# A minibinder against carbonic anhydrase

The starting design was a 94-residue helical minibinder that rested its third and fourth helices, and the loop between them, against carbonic anhydrase.

Target sequence: MEKKQLQHQNETFLKEMREQDPHFFEKLKEGQQPEMFVLACSDSRVSPSVITNMPLGKMFIHRNIANQVNVADESFTASLYYALKHLKVADILILGHTSCGGVRAAAEGNTEDALAPWLASVRESLGGAACEGLGEAASIKNVKTQMERLEKHPVYQQYGQGVSIVGAVFHVESGEIEWMN

Starting binder: PTEEDVAELRAEQRRRSPGASPEAIARAEGSFDKIQDALRGGPPPEAEVRRELIADLLRVAIEMEADMTYIMRMIRGYRAFEAIMRERRKAAAQ

Structure prediction before any mutation:
Amino acid sequence: MEKKQLQHQNETFLKEMREQDPHFFEKLKEGQQPEMFVLACSDSRVSPSVITNMPLGKMFIHRNIANQVNVADESFTASLYYALKHLKVADILILGHTSCGGVRAAAEGNTEDALAPWLASVRESLGGAACEGLGEAASIKNVKTQMERLEKHPVYQQYGQGVSIVGAVFHVESGEIEWMN
Amino acid sequence: PTEEDVAELRAEQRRRSPGASPEAIARAEGSFDKIQDALRGGPPPEAEVRRELIADLLRVAIEMEADMTYIMRMIRGYRAFEAIMRERRKAAAQ
């Protein structure tokens, strides 16, 4: 996709937003007060605000391959810290999806040197060698494991009092969201 | 350099830790013991144990209200330890 195409689509977006609310970007400029921190997969089919029809400003979002919670992940830990301590979000959503390439690669045991440490972590989320044959149940297992890991995350334990952890799987084949709790 | 870095992080944590709970301090001391033992040639801890090690260390840092610079130093020191354990497991499998 070329830069000019991106620019034209942005101009269309601006026109539509200004027709709905001429002051939308003035309001947005005042700051963000998101209601939710979202951890989702980087998969191109799972953009959290798009698939939940949420406006700009409502979700504070972190994305990584296979929506992993990892205490030693600097980017995730910093994002969680900011969401809880400074933004004071009311809820955290862990959003997985069906047909996840990272989950499948980990379940099949395929290792590429550049991805091997990351996929090993994903495979642990699935139960290690026991994950063979899970199929689409692996996406559900992965989300549930990340919820458990988040509950034990030191940042969550310190700053997450009263903040709910919600798990969900987006079904790419139907567009429906299945809630884990 | 990693063994020396871990010893320095441990010393710094001991200087700062009076603000953390006694339980968090005890867990962090145990975790530093396991990390340093592994670096000195002891058996590498299993993955589940290693994940708990960094969580224990970060809990003390957070209870001390350490700034993000210190927290990131701890995370980076731990990642260096993980890289060494990964390389030793590869070598042992040959």

All structures and binding outcomes here were predicted by computer, and none was measured.

On binder helix 3, I54, A55 and L58 covered target V71 and P154, flanked by polar contacts from R51 and R59. Binder loop residue I62 lay against target P154, V155, Q158 and Y159. Helix 4 laid M68, M72, I75, R76 and Y78 along the target stretch from A72 to Y81, while its R86 reached target P117. Each round altered the template, meaning the best design so far, and was compared with it.

## The contact faces of helices 3 and 4

Round 1 combined A55Y, R76H and Y78I, and ranked worse. Binder A55 had touched target P154, R76 had formed a salt bridge with target E74, and Y78 had rested on target A72. The variant could not be placed reliably, so crowding by the new tyrosine and loss of the charge pair were only possible causes.

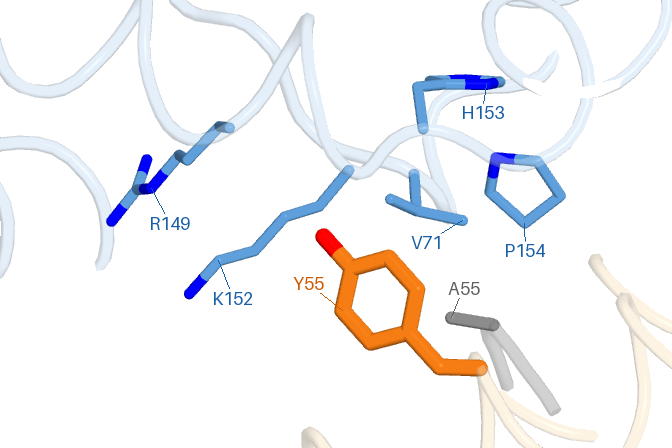
A55Y near target V71, R149 and P154, with the old side chain gray, the new one orange and target residues blue. Each close-up shows one of several predicted models, with close polar atoms joined by dashes; the description keeps to bonds found in a majority of the models.

Round 2, with I54Y, M72W and R86M, gave a poorer predicted binder. The original side chains had met target V71, the E74/A78 patch and P117, respectively. No dependable pose emerged. The aromatic rings may have been too bulky for sites that had held slimmer chains.

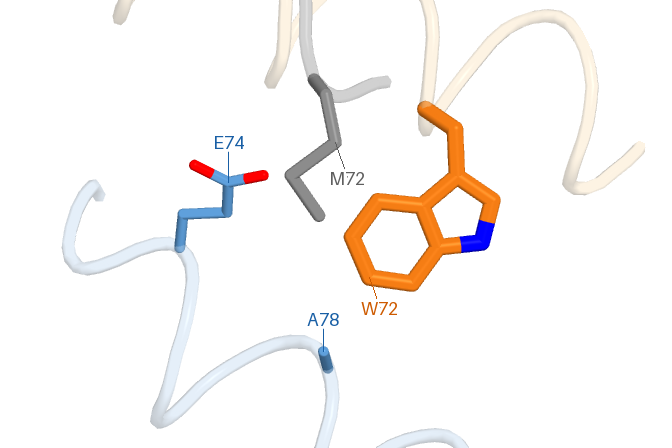
M72W beside target E74 and A78.

In round 3, A55P alone was predicted to be harmful. The alanine had sat in helix 3 against target P154, and the variant's placement was uncertain. Proline lacks the backbone NH needed for helical hydrogen bonding, so it plausibly distorted the helix.

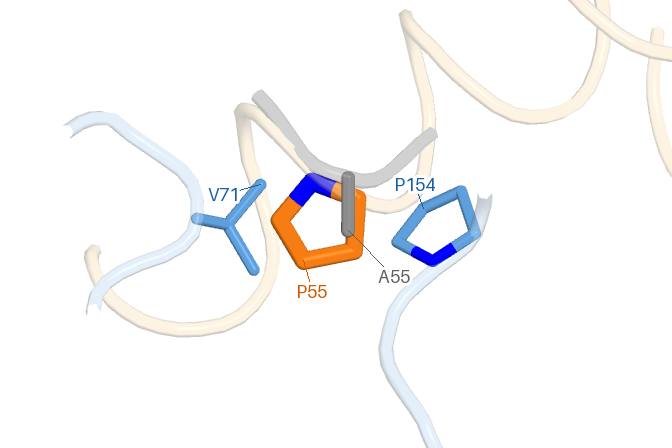
A55P with target V71 and P154.

Round 4 introduced I54P, M72Q and R76K, and ranked far worse. No trustworthy pose remained. Proline again entered helix 3, here at a contact with target V71, while glutamine put a polar group where methionine had covered target E74 and A78. Either could have hurt, whereas lysine at least preserved the charge facing target E74.

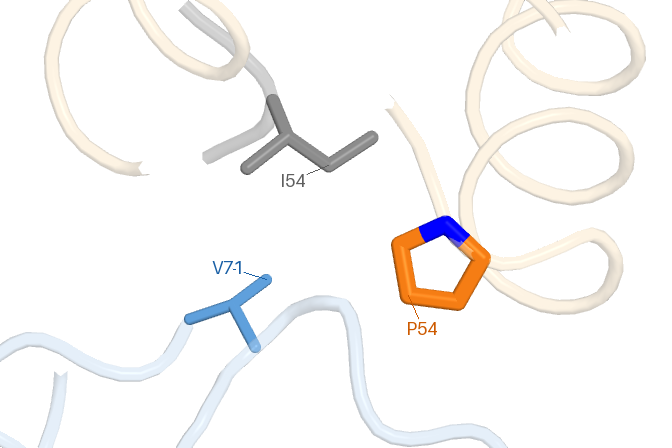
I54P near target V71, with the variant laid onto the earlier pose.

## Around the connecting loop

Round 5 paired M64S with R73I, and the design was predicted to bind far more tightly. Neither position, in the loop and helix 4 respectively, touched the target steadily before or after. Elsewhere, binder R51 gained packing against target R149, and binder I71 against target Y81. The benefit was presumably indirect, perhaps through how the helices settled, and could not be assigned to either substitution. Both entered the template.

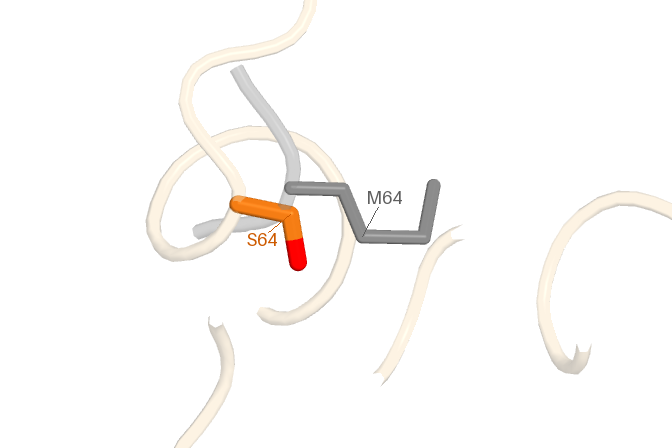
M64S, with no target residue close enough to draw.

Round 6 tried R51V, I62Y and I71E, producing a far poorer predicted binder. In the template, R51 had paired with target E124, I62 had nestled against target P154, V155 and Q158, and I71 had met target Y81. The new arrangement was unresolved, but removing a salt bridge, enlarging the loop residue and charging a hydrophobic contact were all plausible costs.

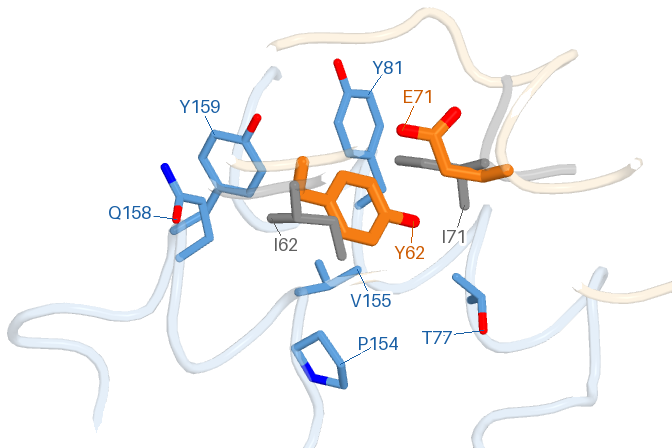
I62Y and I71E among target T77, Y81, P154, V155, Q158 and Y159.

## Along helix 3 and across to helix 4

With A47G and L58R, the round 7 design was expected to be a much weaker binder. A47 had touched target E124, and L58 had lain against target V71 and P154. The variant had no clear placement. Glycine tends to loosen helices, and arginine's charge probably suited that nonpolar patch poorly.

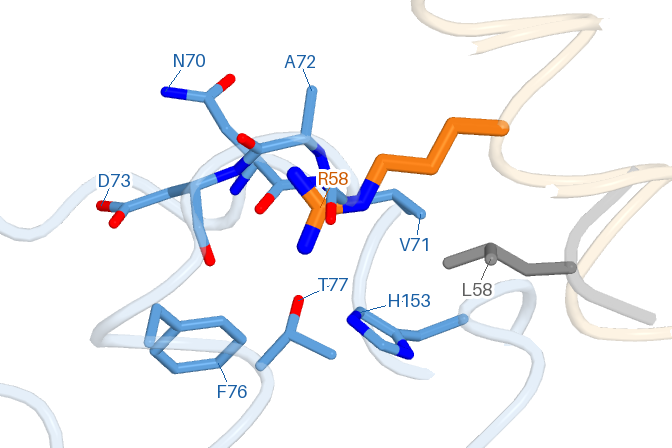
L58R near target V71, F76, T77 and H153, with the variant laid onto the earlier pose.

Round 8, R51F with R59Y, ranked far worse. Binder F51 lay against target V71 and R149 but lacked the salt bridge to target E124, which binder R50 took up. Y59 still touched target P154 but lost arginine's hydrogen bonds to target Q157 and the K152 backbone. Binder I71 and Y78 also left target Y81 and A72. Aromatic packing apparently did not repay these losses.

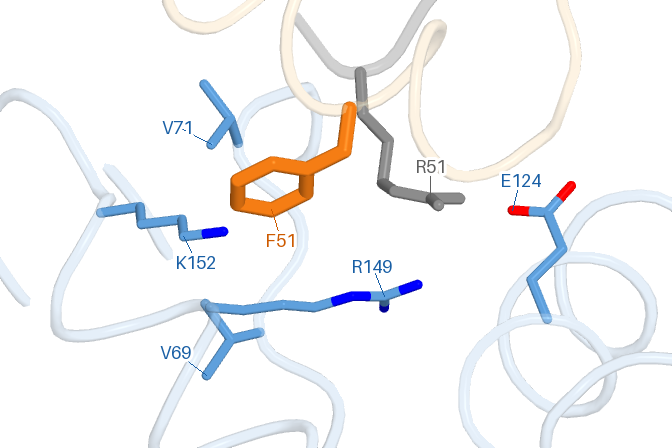
R51F with target V71, E124 and R149.

In round 9, Y70I alone gave a design predicted to bind more weakly. Neither side chain at this helix 4 position held the target steadily, yet binder M72 lost contact with target A78. The tyrosine may have helped position the helix.

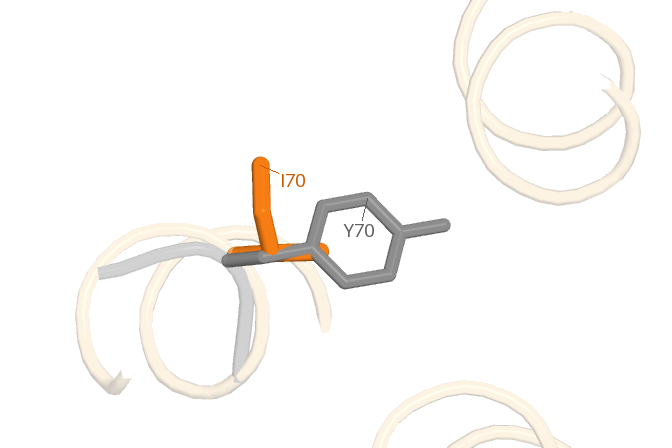
Y70I, with no target residue within drawing range.

Round 10 combined A55D and R79L, which were predicted to be very harmful. A55 had rested on target P154, while R79 had only grazed target A72 and E74. A carboxylate beside the proline ring may have been unfavorable, as may losing a positive charge near target E74, but no reliable pose supported either idea.

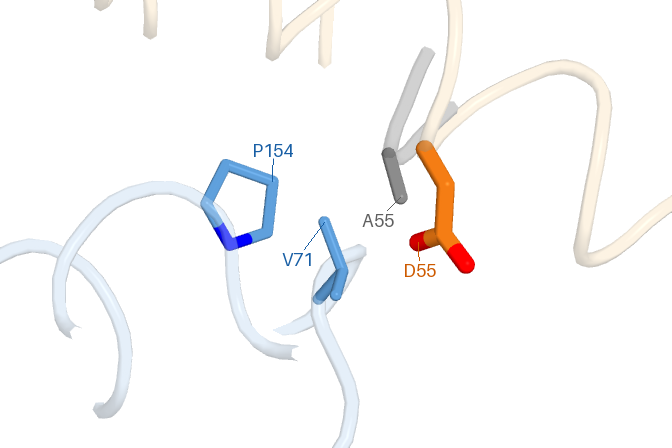
A55D beside target V71 and P154.

## The binder's periphery

Round 11 brought E4A, A61K and E87R, and ranked better. These positions, in helix 1, the loop and helix 4, made no lasting target contact in either design. The pose shifted, however: binder L57 reached target V71 and A72, the I62 backbone hydrogen-bonded to target Q158, and R51 left both target E124 and the like-charged R149. Each substitution made the binder more positive, but the contacts did not reveal which mattered. All were carried forward.

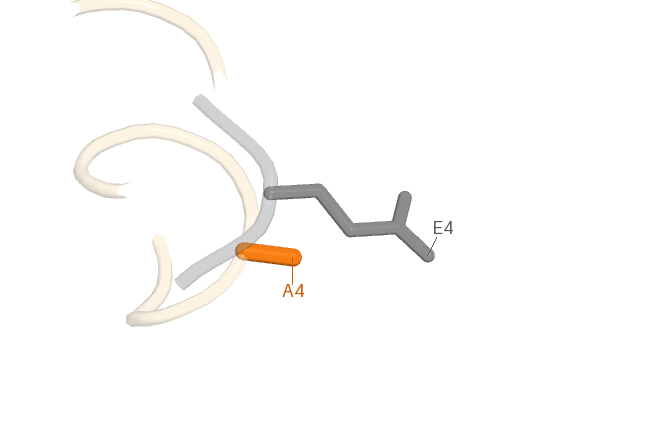
E4A, with the old binder laid onto the new pose and no target residue near enough to draw.

## The hydrophobic center

Round 12 tested L57E, M72W and E82R, and the variant was predicted to bind far more weakly. L57 had covered target V71 and A72, M72 had met target E74 and T77, and E82 had no steady partner. The complex could not be modelled with confidence. Glutamate probably suited the leucine's nonpolar site badly, and M72W again appeared in a losing set, though never alone.

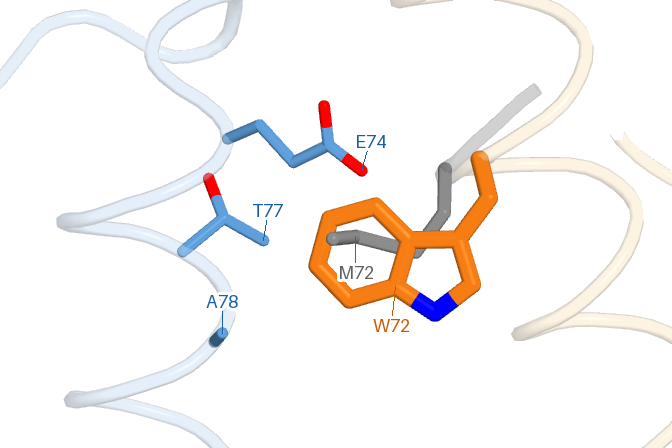
M72W with target E74, T77 and A78.

Round 13, with L58V, I62W and M68V, ranked far worse. L58 had touched target V71, I62 the target's P154, V155 and Q158, and M68 target Y81 and V155. No convincing pose was found. All the replacements were hydrophobic, suggesting that shape mattered: valine is shorter and less suited to helices, and tryptophan is much larger.

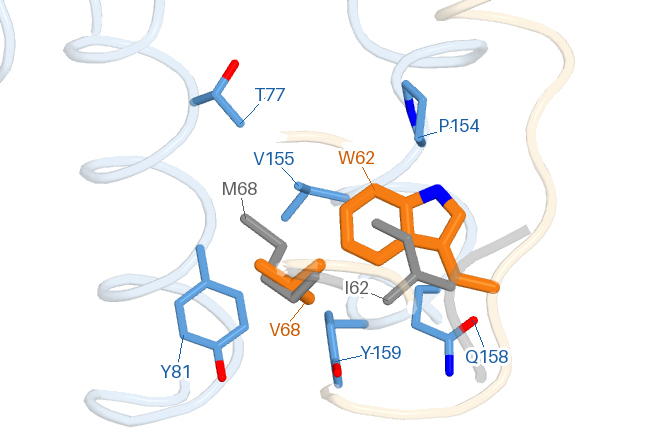
I62W and M68V near target Y81, P154, V155 and Q158.

In round 14, I71F alone produced a better predicted binder. In the template, this helix 4 isoleucine had reached only target P154. Phenylalanine kept that contact and added target V71, T77, H153 and V155. Its broad ring apparently filled the space between the two target segments, and it joined the template.

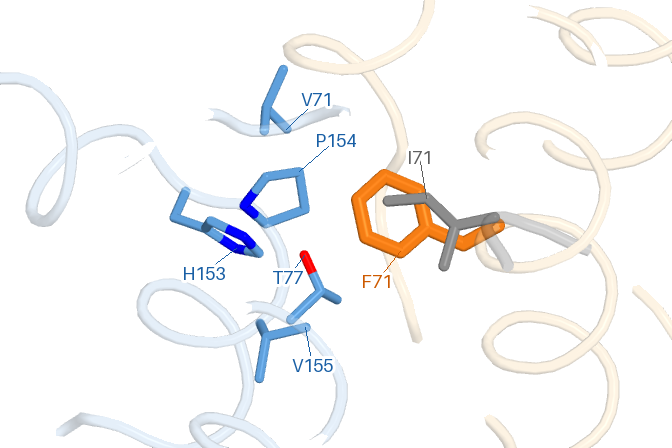
I71F among target V71, T77, H153, P154 and V155.

## The rim of the interface

Round 15 made A55D on its own, and it was predicted to be harmful. By then binder A55 had no steady target contact, and aspartate made none either, although binder R86 lost its contact with target P117. Local contacts did not explain the result, but aspartate's low helix propensity may have contributed.

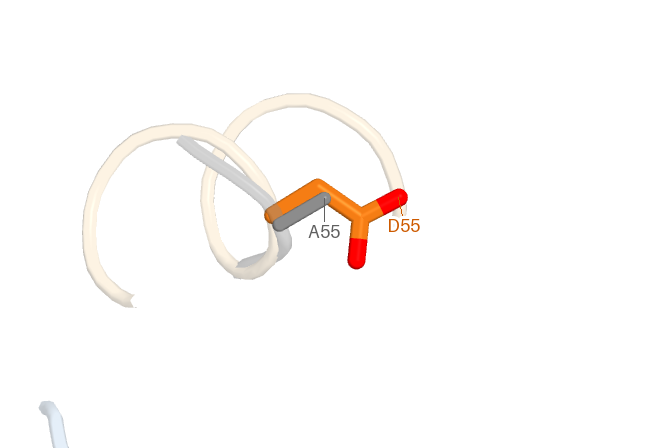
A55D, with no target residue close enough to show.

Round 16 combined P44R, G77A and K90R, and ranked about the same. Binder positions 44, in a loop, and 77, in helix 4, remained without steady target partners. R90 kept lysine's packing and salt bridge with target D113, consistent with either positive side chain serving there. The template was left unchanged.

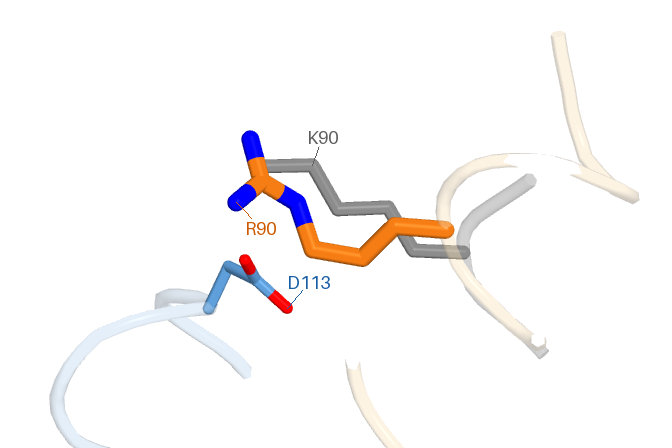
K90R beside target D113.

## What this target wants from a binder

The best design came from round 14 and carried E4A, A61K, M64S, I71F, R73I and E87R. It ranked far better than the start, and its interface was predicted with confidence.

Best binder: PTEADVAELRAEQRRRSPGASPEAIARAEGSFDKIQDALRGGPPPEAEVRRELIADLLRVKIESEADMTYFMIMIRGYRAFEAIMRRRRKAAAQ

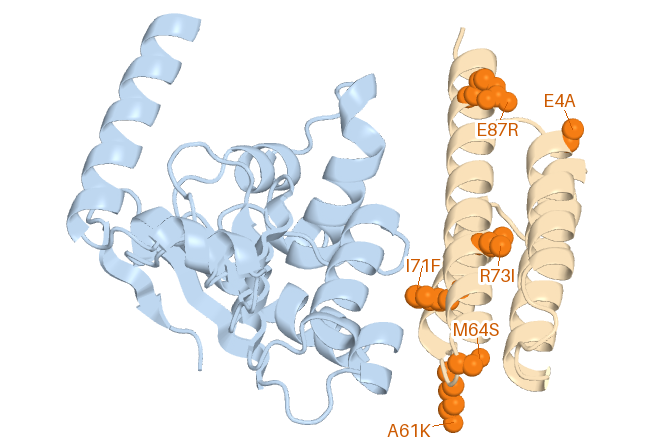
The whole final complex, with the target pale blue, the binder pale orange and side chains that differ from the start as orange spheres.

The predictions favored a hydrophobic face spanning the target's V71–Y81 and K152–Y159 segments. Aliphatic binder residues I54, L57 and L58 gathered around target V71, I62 lay against the P154 helix, and M68, M72, I75 and Y78 followed the target from Y81 to A72. An aromatic ring at binder position 71 bridged both segments and was the only gain traced to a single substitution. At the edges, complementary charges paired binder E65 with target K85, and binder R86 and K90 with target D113. The substitution sets outside the contact face were also worth keeping.

The predictions disfavored proline or aspartate at binder position 55 and isoleucine in place of Y70. Less certainly, because the substitutions came in groups, they argued against charges at binder positions 57, 58 and 71, bulky aromatics at 54, 62 and 72, and trading the arginines at 51 and 59 for rings.